The target is the regulatory protein RecX from Betaproteobacteria.

Target sequence: MNNSKPINLYAKALDFLSRRDYSFRELFTKLQKYSEDIEAIKVVLEEMVTKKFLNEERYIENYINAKSQKFGAQRIKYQLMNKVADQELINNIYRQANIDEFATAKSIWLRKFHGKQPETAKEKAQQIRFMVARGFSLDTVLDVIKIAIDDNVD

Starting nanobody, numbered sequentially rather than by an antibody scheme: DVQLVESGGGLVQPGGSLRLSCAASGDISGITLMGWYRQAPGKQRELVATITDFGTINYADSVKGRFTISRDNAKNTVYLQMNSLRPEDTAVYYCNAYREISEDDTYDYWGQGTLVTVSS

The two are predicted to dock like this:
């Protein structure tokens, strides 16, 4: 009796995709745990794309929707570039989502800092570091804080 | 805990160049932002440049076009290339590392500072 069955990569790919969306890169990595045959994995994944079971546009859209209340564009796009090779596709879908970065940044700032305007340069710098680390541009962060830049930086 | 070691400061004539470096060591996981700040005598510490672990760079308006920040993630080191230096760039330059373990668990770490003097 054979101790192992041949691995059916097609069936494994379908099983993963039945549970959630994946990027091509993510699912490729998952299937490598079952086979060293890189070309067989690629053939299976290309078929999943052709049948629209693997759909990177849908993957990117869902990723953006899940993250857009917590992070700014720069961080979301970067994290997506680790998962999806097509950077142009990421940029196009992000633009189409029409996320209001200022509104998101304001919401996060209000939750974290409770609307407290910074009273010192040290406090301002701390708030800026928090917000920039979440992927918001400096210009957006300064607009949210409503503090002119000119007294300590210019 | 995170330790920051700065180097590269010194005396330089107006128009000259210097390159600062800052190496981070210790509990460096979760450092999402590094940057440079400076403090001139009698002034408050001010932002110069920042760089995120995802590559986003910000500069103060006063240094745009003259200073370049870069980061070597493999060495956990951030650099500041300062060109076309002016007497008003004279300050102690501090490296900052911003570490986020969670949204409510964030830390700032600072180096000892390195003096940059643009001579007159």
């Amino acid at each position: 009796m054979n101790n192992s069955k041949p691995i059916n990569l097609y069936a494994k790919a379908l099983d993963f995709l039945s549970r959630r969306d994946y990027s091509f890169r993510e699912l490729f990595t998952k299937l490598q745990k079952y086979s060293e045959d890189i070309e067989a994995i690629k053939v299976v994944l290309e078929e999943m794309v052709t049948k629209k079971f693997l759909n990177e546009e849908r993957y990117i859209e869902n990723y953006i929707n899940a993250k857009s209340q917590k992070f700014g564009a720069q961080r979301i796009k970067y994290q997506l570039m680790n998962k999806v090779a097509d950077q142009e596709l990421i940029n196009n879908i992000y633009r189409q989502a029409n996320i209001d970065e200022f509104a998101t940044a304001k919401s996060i700032w209000l939750r974290k800092f409770h609307g407290k305007q910074p009273e010192t340069a040290k406090e301002k710098a701390q708030q800026i570091r928090f917000m920039v680390a979440r992927g918001f541009s400096l210009d957006t962060v300064l607009d949210v804080i409503k503090i002119a830049i000119d007294d300590n930086v210019d | 805990d995170v330790q920051l070691v700065e180097s590269g400061g010194g005396l330089v004539q107006p128009g000259g160049s210097l390159r600062l470096s800052c190496a981070a060591s210790g509990d460096i996981s979760g450092i999402t932002l590094m940057g440079w700040y400076r403090q001139a005598p009698g002034k408050q510490r001010e932002l110069v440049a920042t760089i995120t672990d995802f590559g986003t760079i910000n500069y103060a308006d006063s240094v745009k076009g003259r200073f370049t920040i870069s980061r070597d993630n493999a060495k956990n080191t951030v650099y500041l290339q300062m060109n076309s230096l002016r007497p008003e760039d004279t300050a102690v330059y501090y490296c900052n590392a911003y570490r986020e373990i969670s949204e409510d668990d964030t830390y700032d770490y600072w180096g000892q500072g390195t003096l940059v003097t643009v001579s007159s």

Every structure and effect on binding here is a prediction, presumably a reasonable guess, and none has been measured.

What does T52I do in the binder's CDR2 loop?

It scores below the starting design, which remains the running best. T52 only grazes the target's V132, and the variant cannot be placed reliably on RecX. Isoleucine may be too bulky here, or the hydroxyl may matter, but so faint a contact does not settle it.

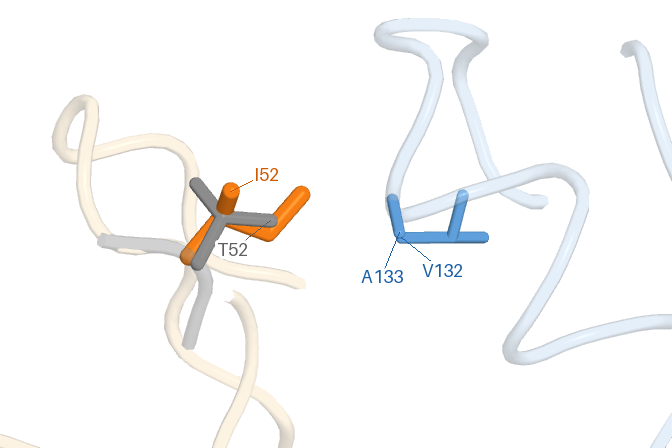
T52I beside target V132 and A133, with the old side chain in gray, the new one in orange and target residues in blue. Dashes in these pictures mark polar contacts in a single prediction; the text counts only contacts that most of the models share.

How do F54R and T56R in CDR2 fare alongside D108T in CDR3?

The predicted loss is large. Originally, F54 nestles among the target's Q74, R75, Y78, A133 and G135, T56 rests on Q74, and D108 forms a salt bridge with target R129. The variant has no dependable binding geometry. Adding positive charge and removing an acid probably suits this arginine-rich surface poorly, though no single edit can be blamed.

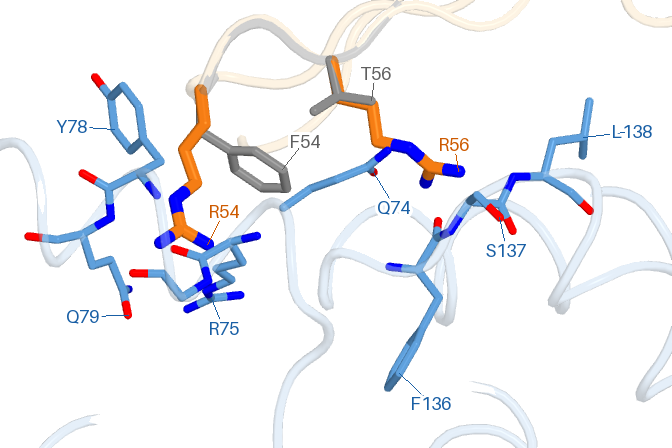
F54R and T56R laid onto the earlier pose, near target Q74, R75, Y78 and L138.

What happens with D108E in CDR3?

It scores level with the running best and is not kept. Glutamate preserves the packing and salt bridge with target R129, suggesting that either length of acid will serve. Elsewhere, binder T56 gains a hydrogen bond to target Q74, while binder Y98 stops leaning on R129.

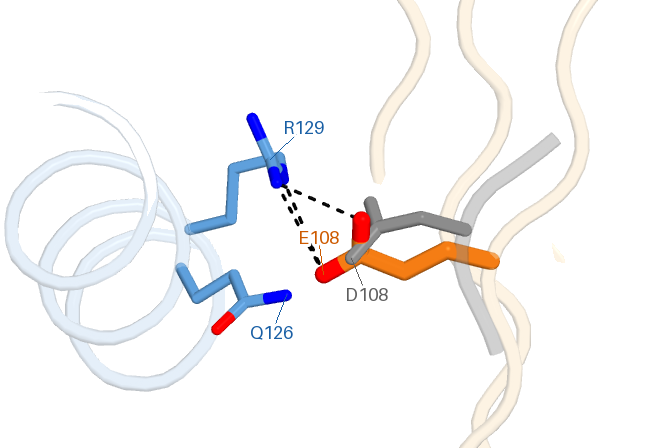
D108E with target Q126 and R129.

And N96L, at the base of CDR3?

This edit is computed to be strongly unfavorable. N96 lies against target R129, and with leucine the prediction finds no convincing arrangement. A plausible reading is that a polar amide makes a better neighbor for the charged arginine than a hydrocarbon does.

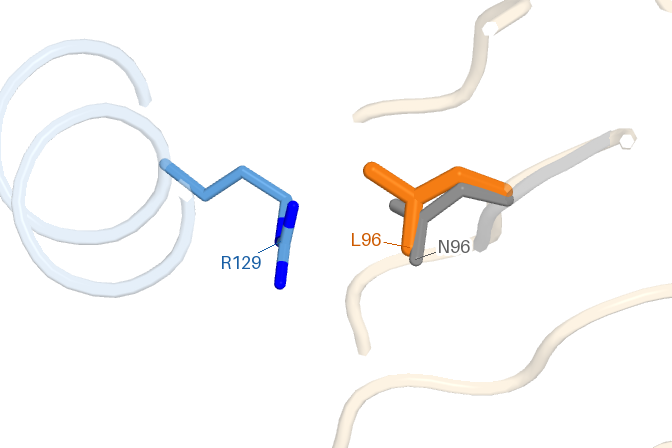
N96L laid onto the earlier pose, beside target R129.

What is the effect of L33R in CDR1?

The variant comes out far behind in the prediction. L33 gives target R129 a nonpolar surface to lie on. Arginine would put a longer, like-charged chain there, a likely drawback, although the new complex is too uncertain to show it.

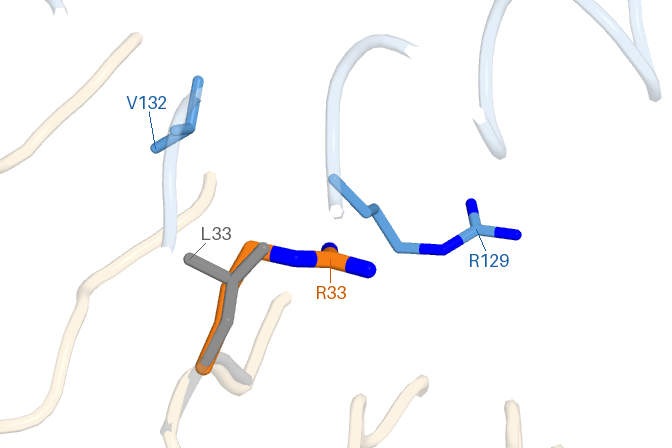
L33R laid onto the earlier pose, near target R129 and V132.

What about D53L and Y59S in CDR2, together with Y98R in CDR3?

They score far below the running best, with no reliable placement. Binder D53 and Y59 only brush target Y78 and L138, respectively, whereas Y98 presses against target R129, F130 and A133. Replacing that ring with a positive charge is the natural suspect, but the edits are not separated.

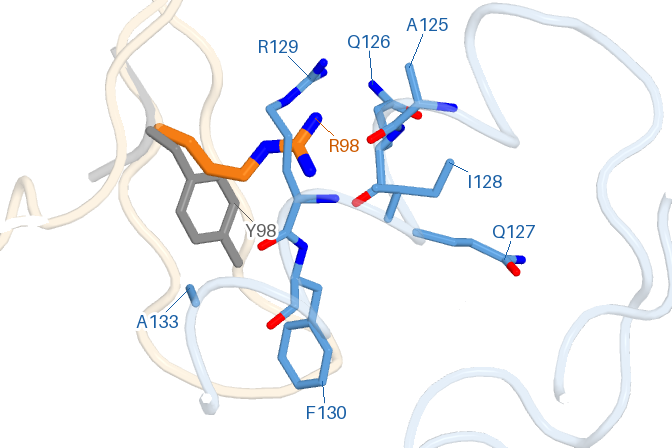
Y98R laid onto the earlier pose, among target residues including R129, F130 and A133.

How does CDR3 respond to N96D, Y98G and D108K?

The result is a large predicted loss. All three original side chains touch target R129, and the variant's contacts cannot be trusted. Aspartate could in principle pair with that arginine, but glycine removes a whole ring and lysine reverses the charge of the salt-bridge partner, which may outweigh any benefit.

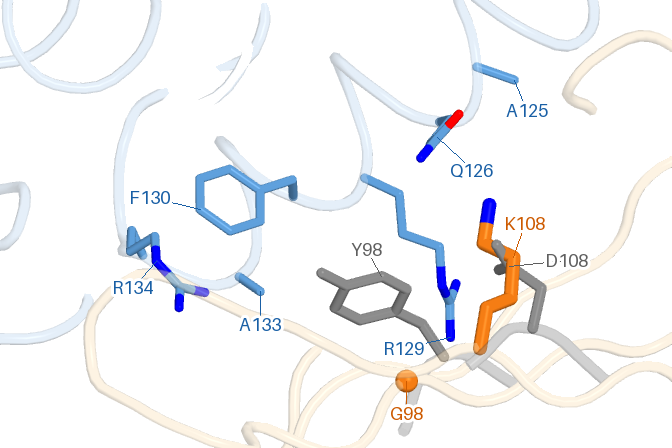
D108K and Y98G near target Q126, R129, F130 and A133.

What does N96G do on its own?

It comes out behind in the prediction. Glycine removes the side chain that meets target R129, and the binder's position becomes uncertain. Lost contact or a more flexible CDR3 base could be responsible.

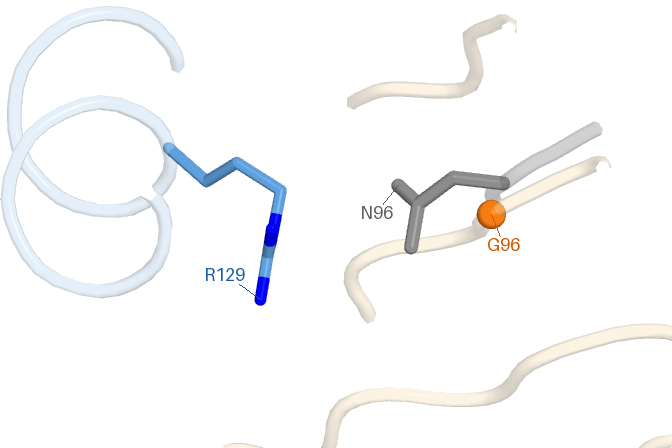
N96G beside target R129.

Where does L33T leave the design?

It scores far below the running best, again without a settled pose. Threonine is shorter and more polar than the leucine that supports target R129. Since arginine also fares badly, this CDR1 position seems to need leucine's shape and nonpolar character.

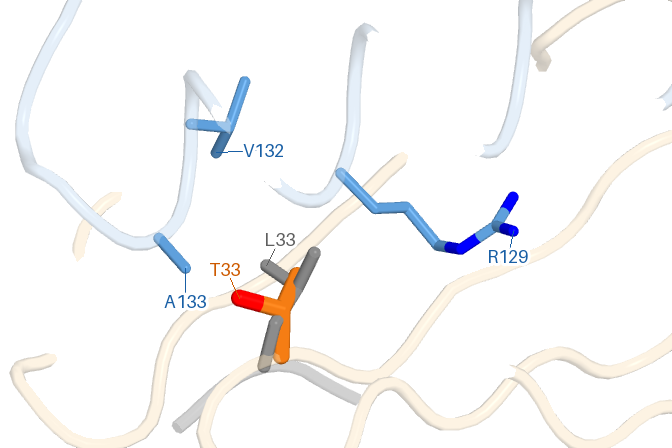
L33T with target R129, V132 and A133.

What comes of F54V in CDR2?

The edit is computed to be unfavorable. Phenylalanine reaches from the target helix bearing Q74, R75 and Y78 across to A133 and G135. Valine is probably too small to span that gap, though no trustworthy pose confirms this.

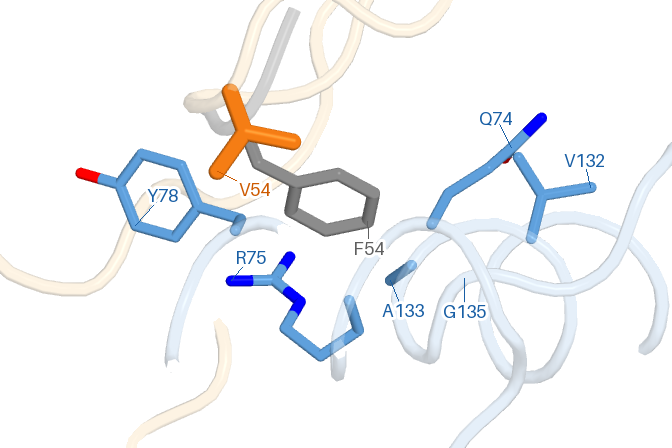
F54V among target Q74, R75, Y78, V132, A133 and G135.

How does N58Y, further along CDR2, fare?

It brings a large predicted gain and becomes the running best. Asparagine rests only on target L138, while tyrosine covers both I128 and L138, so the broad ring appears to bury a hydrophobic patch more fully. Elsewhere, binder framework residue L47 now meets target A125, binder D53 meets target Y78, and binder T56 hydrogen-bonds to target Q74. Binder D108 loses its packing against target R129 but keeps the salt bridge.

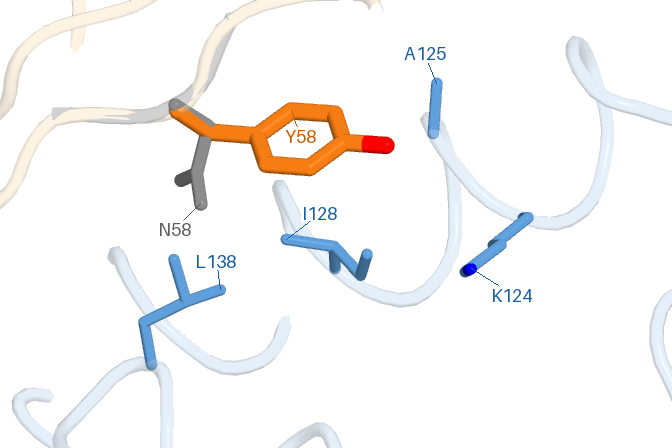
N58Y with the old binder laid onto the new pose, near target K124, A125, I128 and L138.

What follows from T32I, Y58M and D104Y, one in each CDR?

The variant comes out far behind the new running best in the prediction. I32 settles against target A133, but M58 holds only target I128 and lets go of L138, and Y104 gives up the salt bridge to target K112. Binder D53 also leaves target Y78, and binder E103 loses its contacts with target K112 and F130. Poorer coverage of the hydrophobic patch may contribute, though its share is unknown.

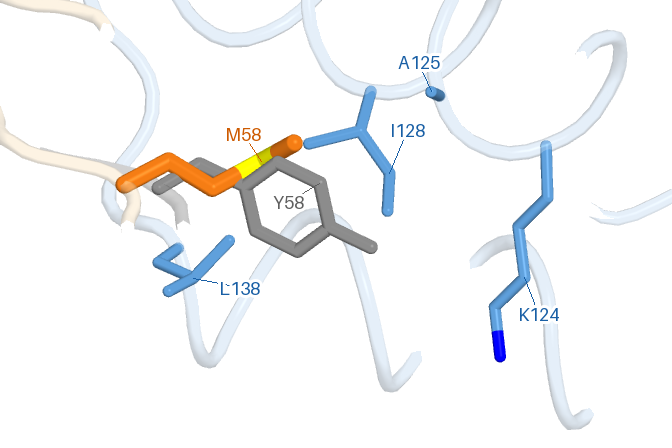
Y58M with target K124, A125, I128 and L138.

And T32S in CDR1, combined with E100L and D104E in CDR3?

This variant scores above the running best, so all three edits are carried forward with Y58. S32 remains at the fringe of the interface. L100 trades salt bridges with target R75 and R134 for packing along R134, and E104 drops the bridge to target K112. Meanwhile, binder D53 takes up a salt bridge with R75. Binder E103 moves from target K112 and F130 to touch K70 and make a backbone hydrogen bond with R134, and binder F54 loses target A133. The rearranged pairings may fit better overall, but no edit can be credited alone.

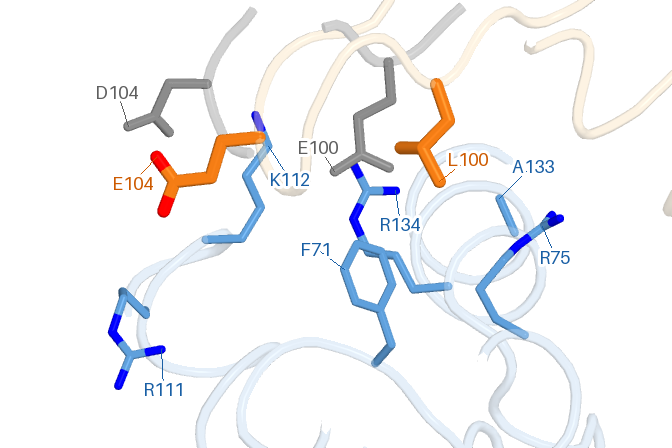
E100L and D104E near target R75, R111, K112 and R134.

What does Y98M do in CDR3?

The prediction is essentially unchanged, and the running best keeps tyrosine. Methionine lies against the same target residues, R129 and A133, so a sizable uncharged side chain may be enough. Binder S102 and E104 add backbone hydrogen bonds to target R134 and K112, respectively, and E104 meets target R111, without net benefit.

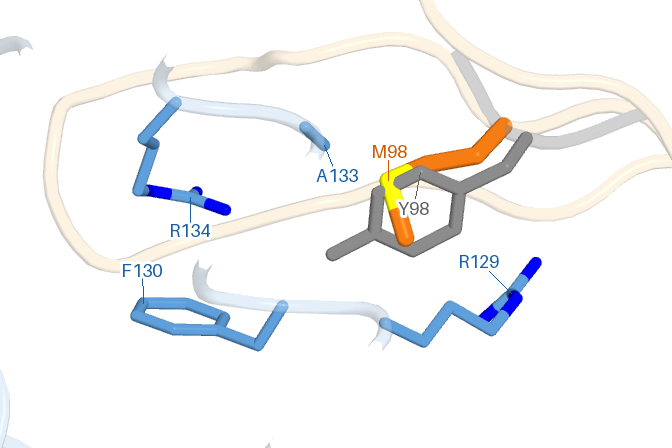
Y98M with target R129, F130, A133 and R134.

How does N96G fare on the current running best?

It is once more a predicted loss. By now N96 hydrogen-bonds to target R129, whereas glycine makes no lasting contact with RecX. A new backbone hydrogen bond between binder E104 and target K112 apparently does not compensate.

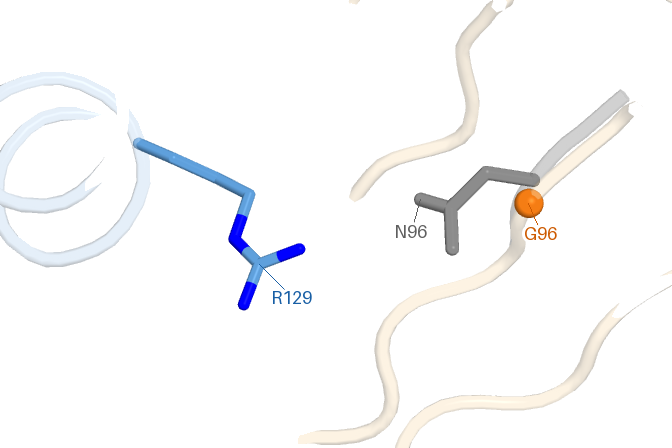
N96G next to target R129.

What is the result of D53G in CDR2 with N96R and Y98T in CDR3?

The set is computed to be strongly unfavorable. G53 loses the salt bridge to target R75 and most of its contact with Y78. T98 hydrogen-bonds to target R129 but gives up the ring's packing. R96 puts a positive charge close to R129, and binder D108's salt bridge there disappears. Repulsion and lost charge pairs offer a likely joint explanation.

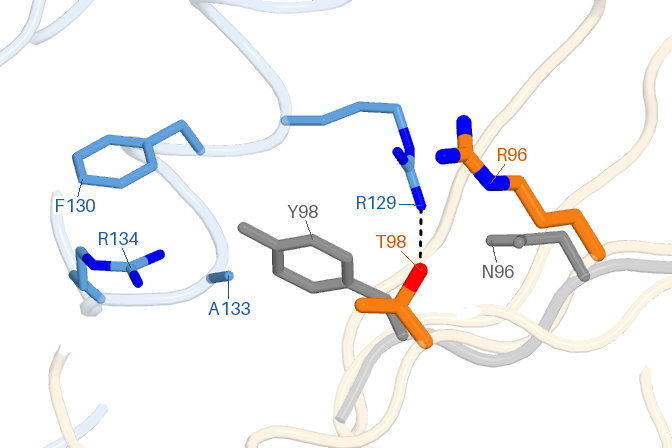
Y98T and N96R near target R129, F130, A133 and R134.

What happens when L33D in CDR1 joins F54M and I57W in CDR2?

Together they score far below the running best. D33 scarcely reaches target R129 and A133, both of which leucine lies against. M54 retains phenylalanine's partners, W57 only skims target L138 as isoleucine does, and binder D53 adds a backbone hydrogen bond to target Y78. Losing L33 would fit the earlier results at that position, but this variant does not isolate it.

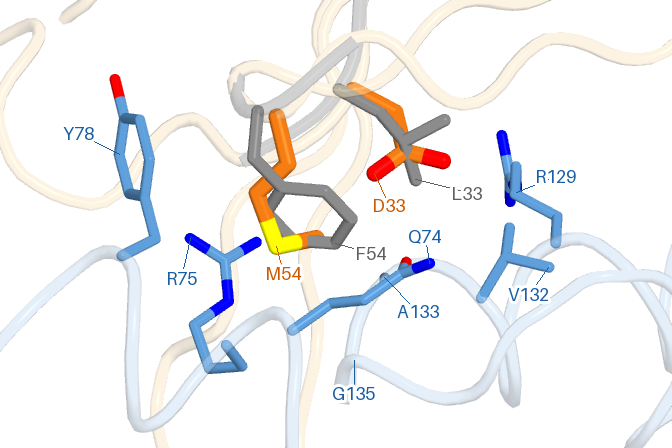
F54M and L33D among target residues including Q74, R75, Y78, R129 and A133.

What about Y58W in CDR2?

It comes out about even in the prediction and is not adopted. Tryptophan covers target A125, I128 and L138, just as tyrosine now does, so the larger ring seems to find nothing more to bury.

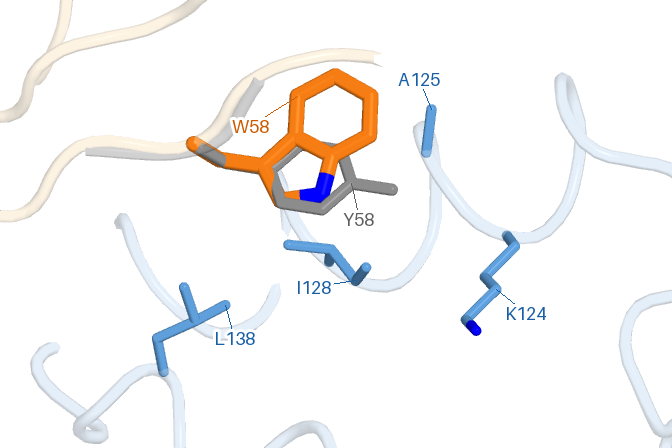
Y58W with target K124, A125, I128 and L138.

Which design is best overall?

The one carrying T32S, N58Y, E100L and D104E scores far above the start, with a confidently predicted interface.

Its sequence: DVQLVESGGGLVQPGGSLRLSCAASGDISGISLMGWYRQAPGKQRELVATITDFGTIYYADSVKGRFTISRDNAKNTVYLQMNSLRPEDTAVYYCNAYRLISEEDTYDYWGQGTLVTVSS

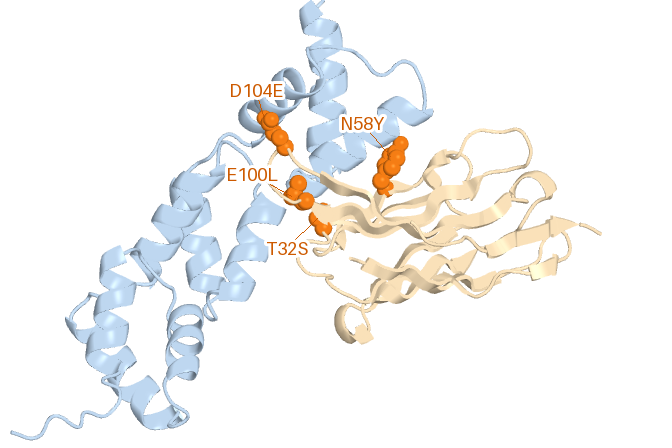
The whole final complex, with the target in pale blue, the binder in pale orange and side chains that differ from the start as orange spheres.

What does this target want from a binder?

The predictions favor surrounding target R129 with both packing and polar partners: on the binder, leucine at 33, tyrosine or methionine at 98, hydrogen bonds from Y37 and N96, and either acid at 108. They also favor an aromatic ring at binder position 58, over target A125, I128 and L138, the clearest single source of predicted gain.

Along the target's Q74, R75 and Y78, the best design uses bulky F54, hydrogen-bonding T56 and acidic D53. Salt bridges from binder positions 100 and 104 appear dispensable, at least in the combination kept. The predictions argue against placing positive charge near R129, replacing L33 with polar or charged residues, swapping N96 for leucine or glycine, shrinking F54 to valine, or putting isoleucine at 52.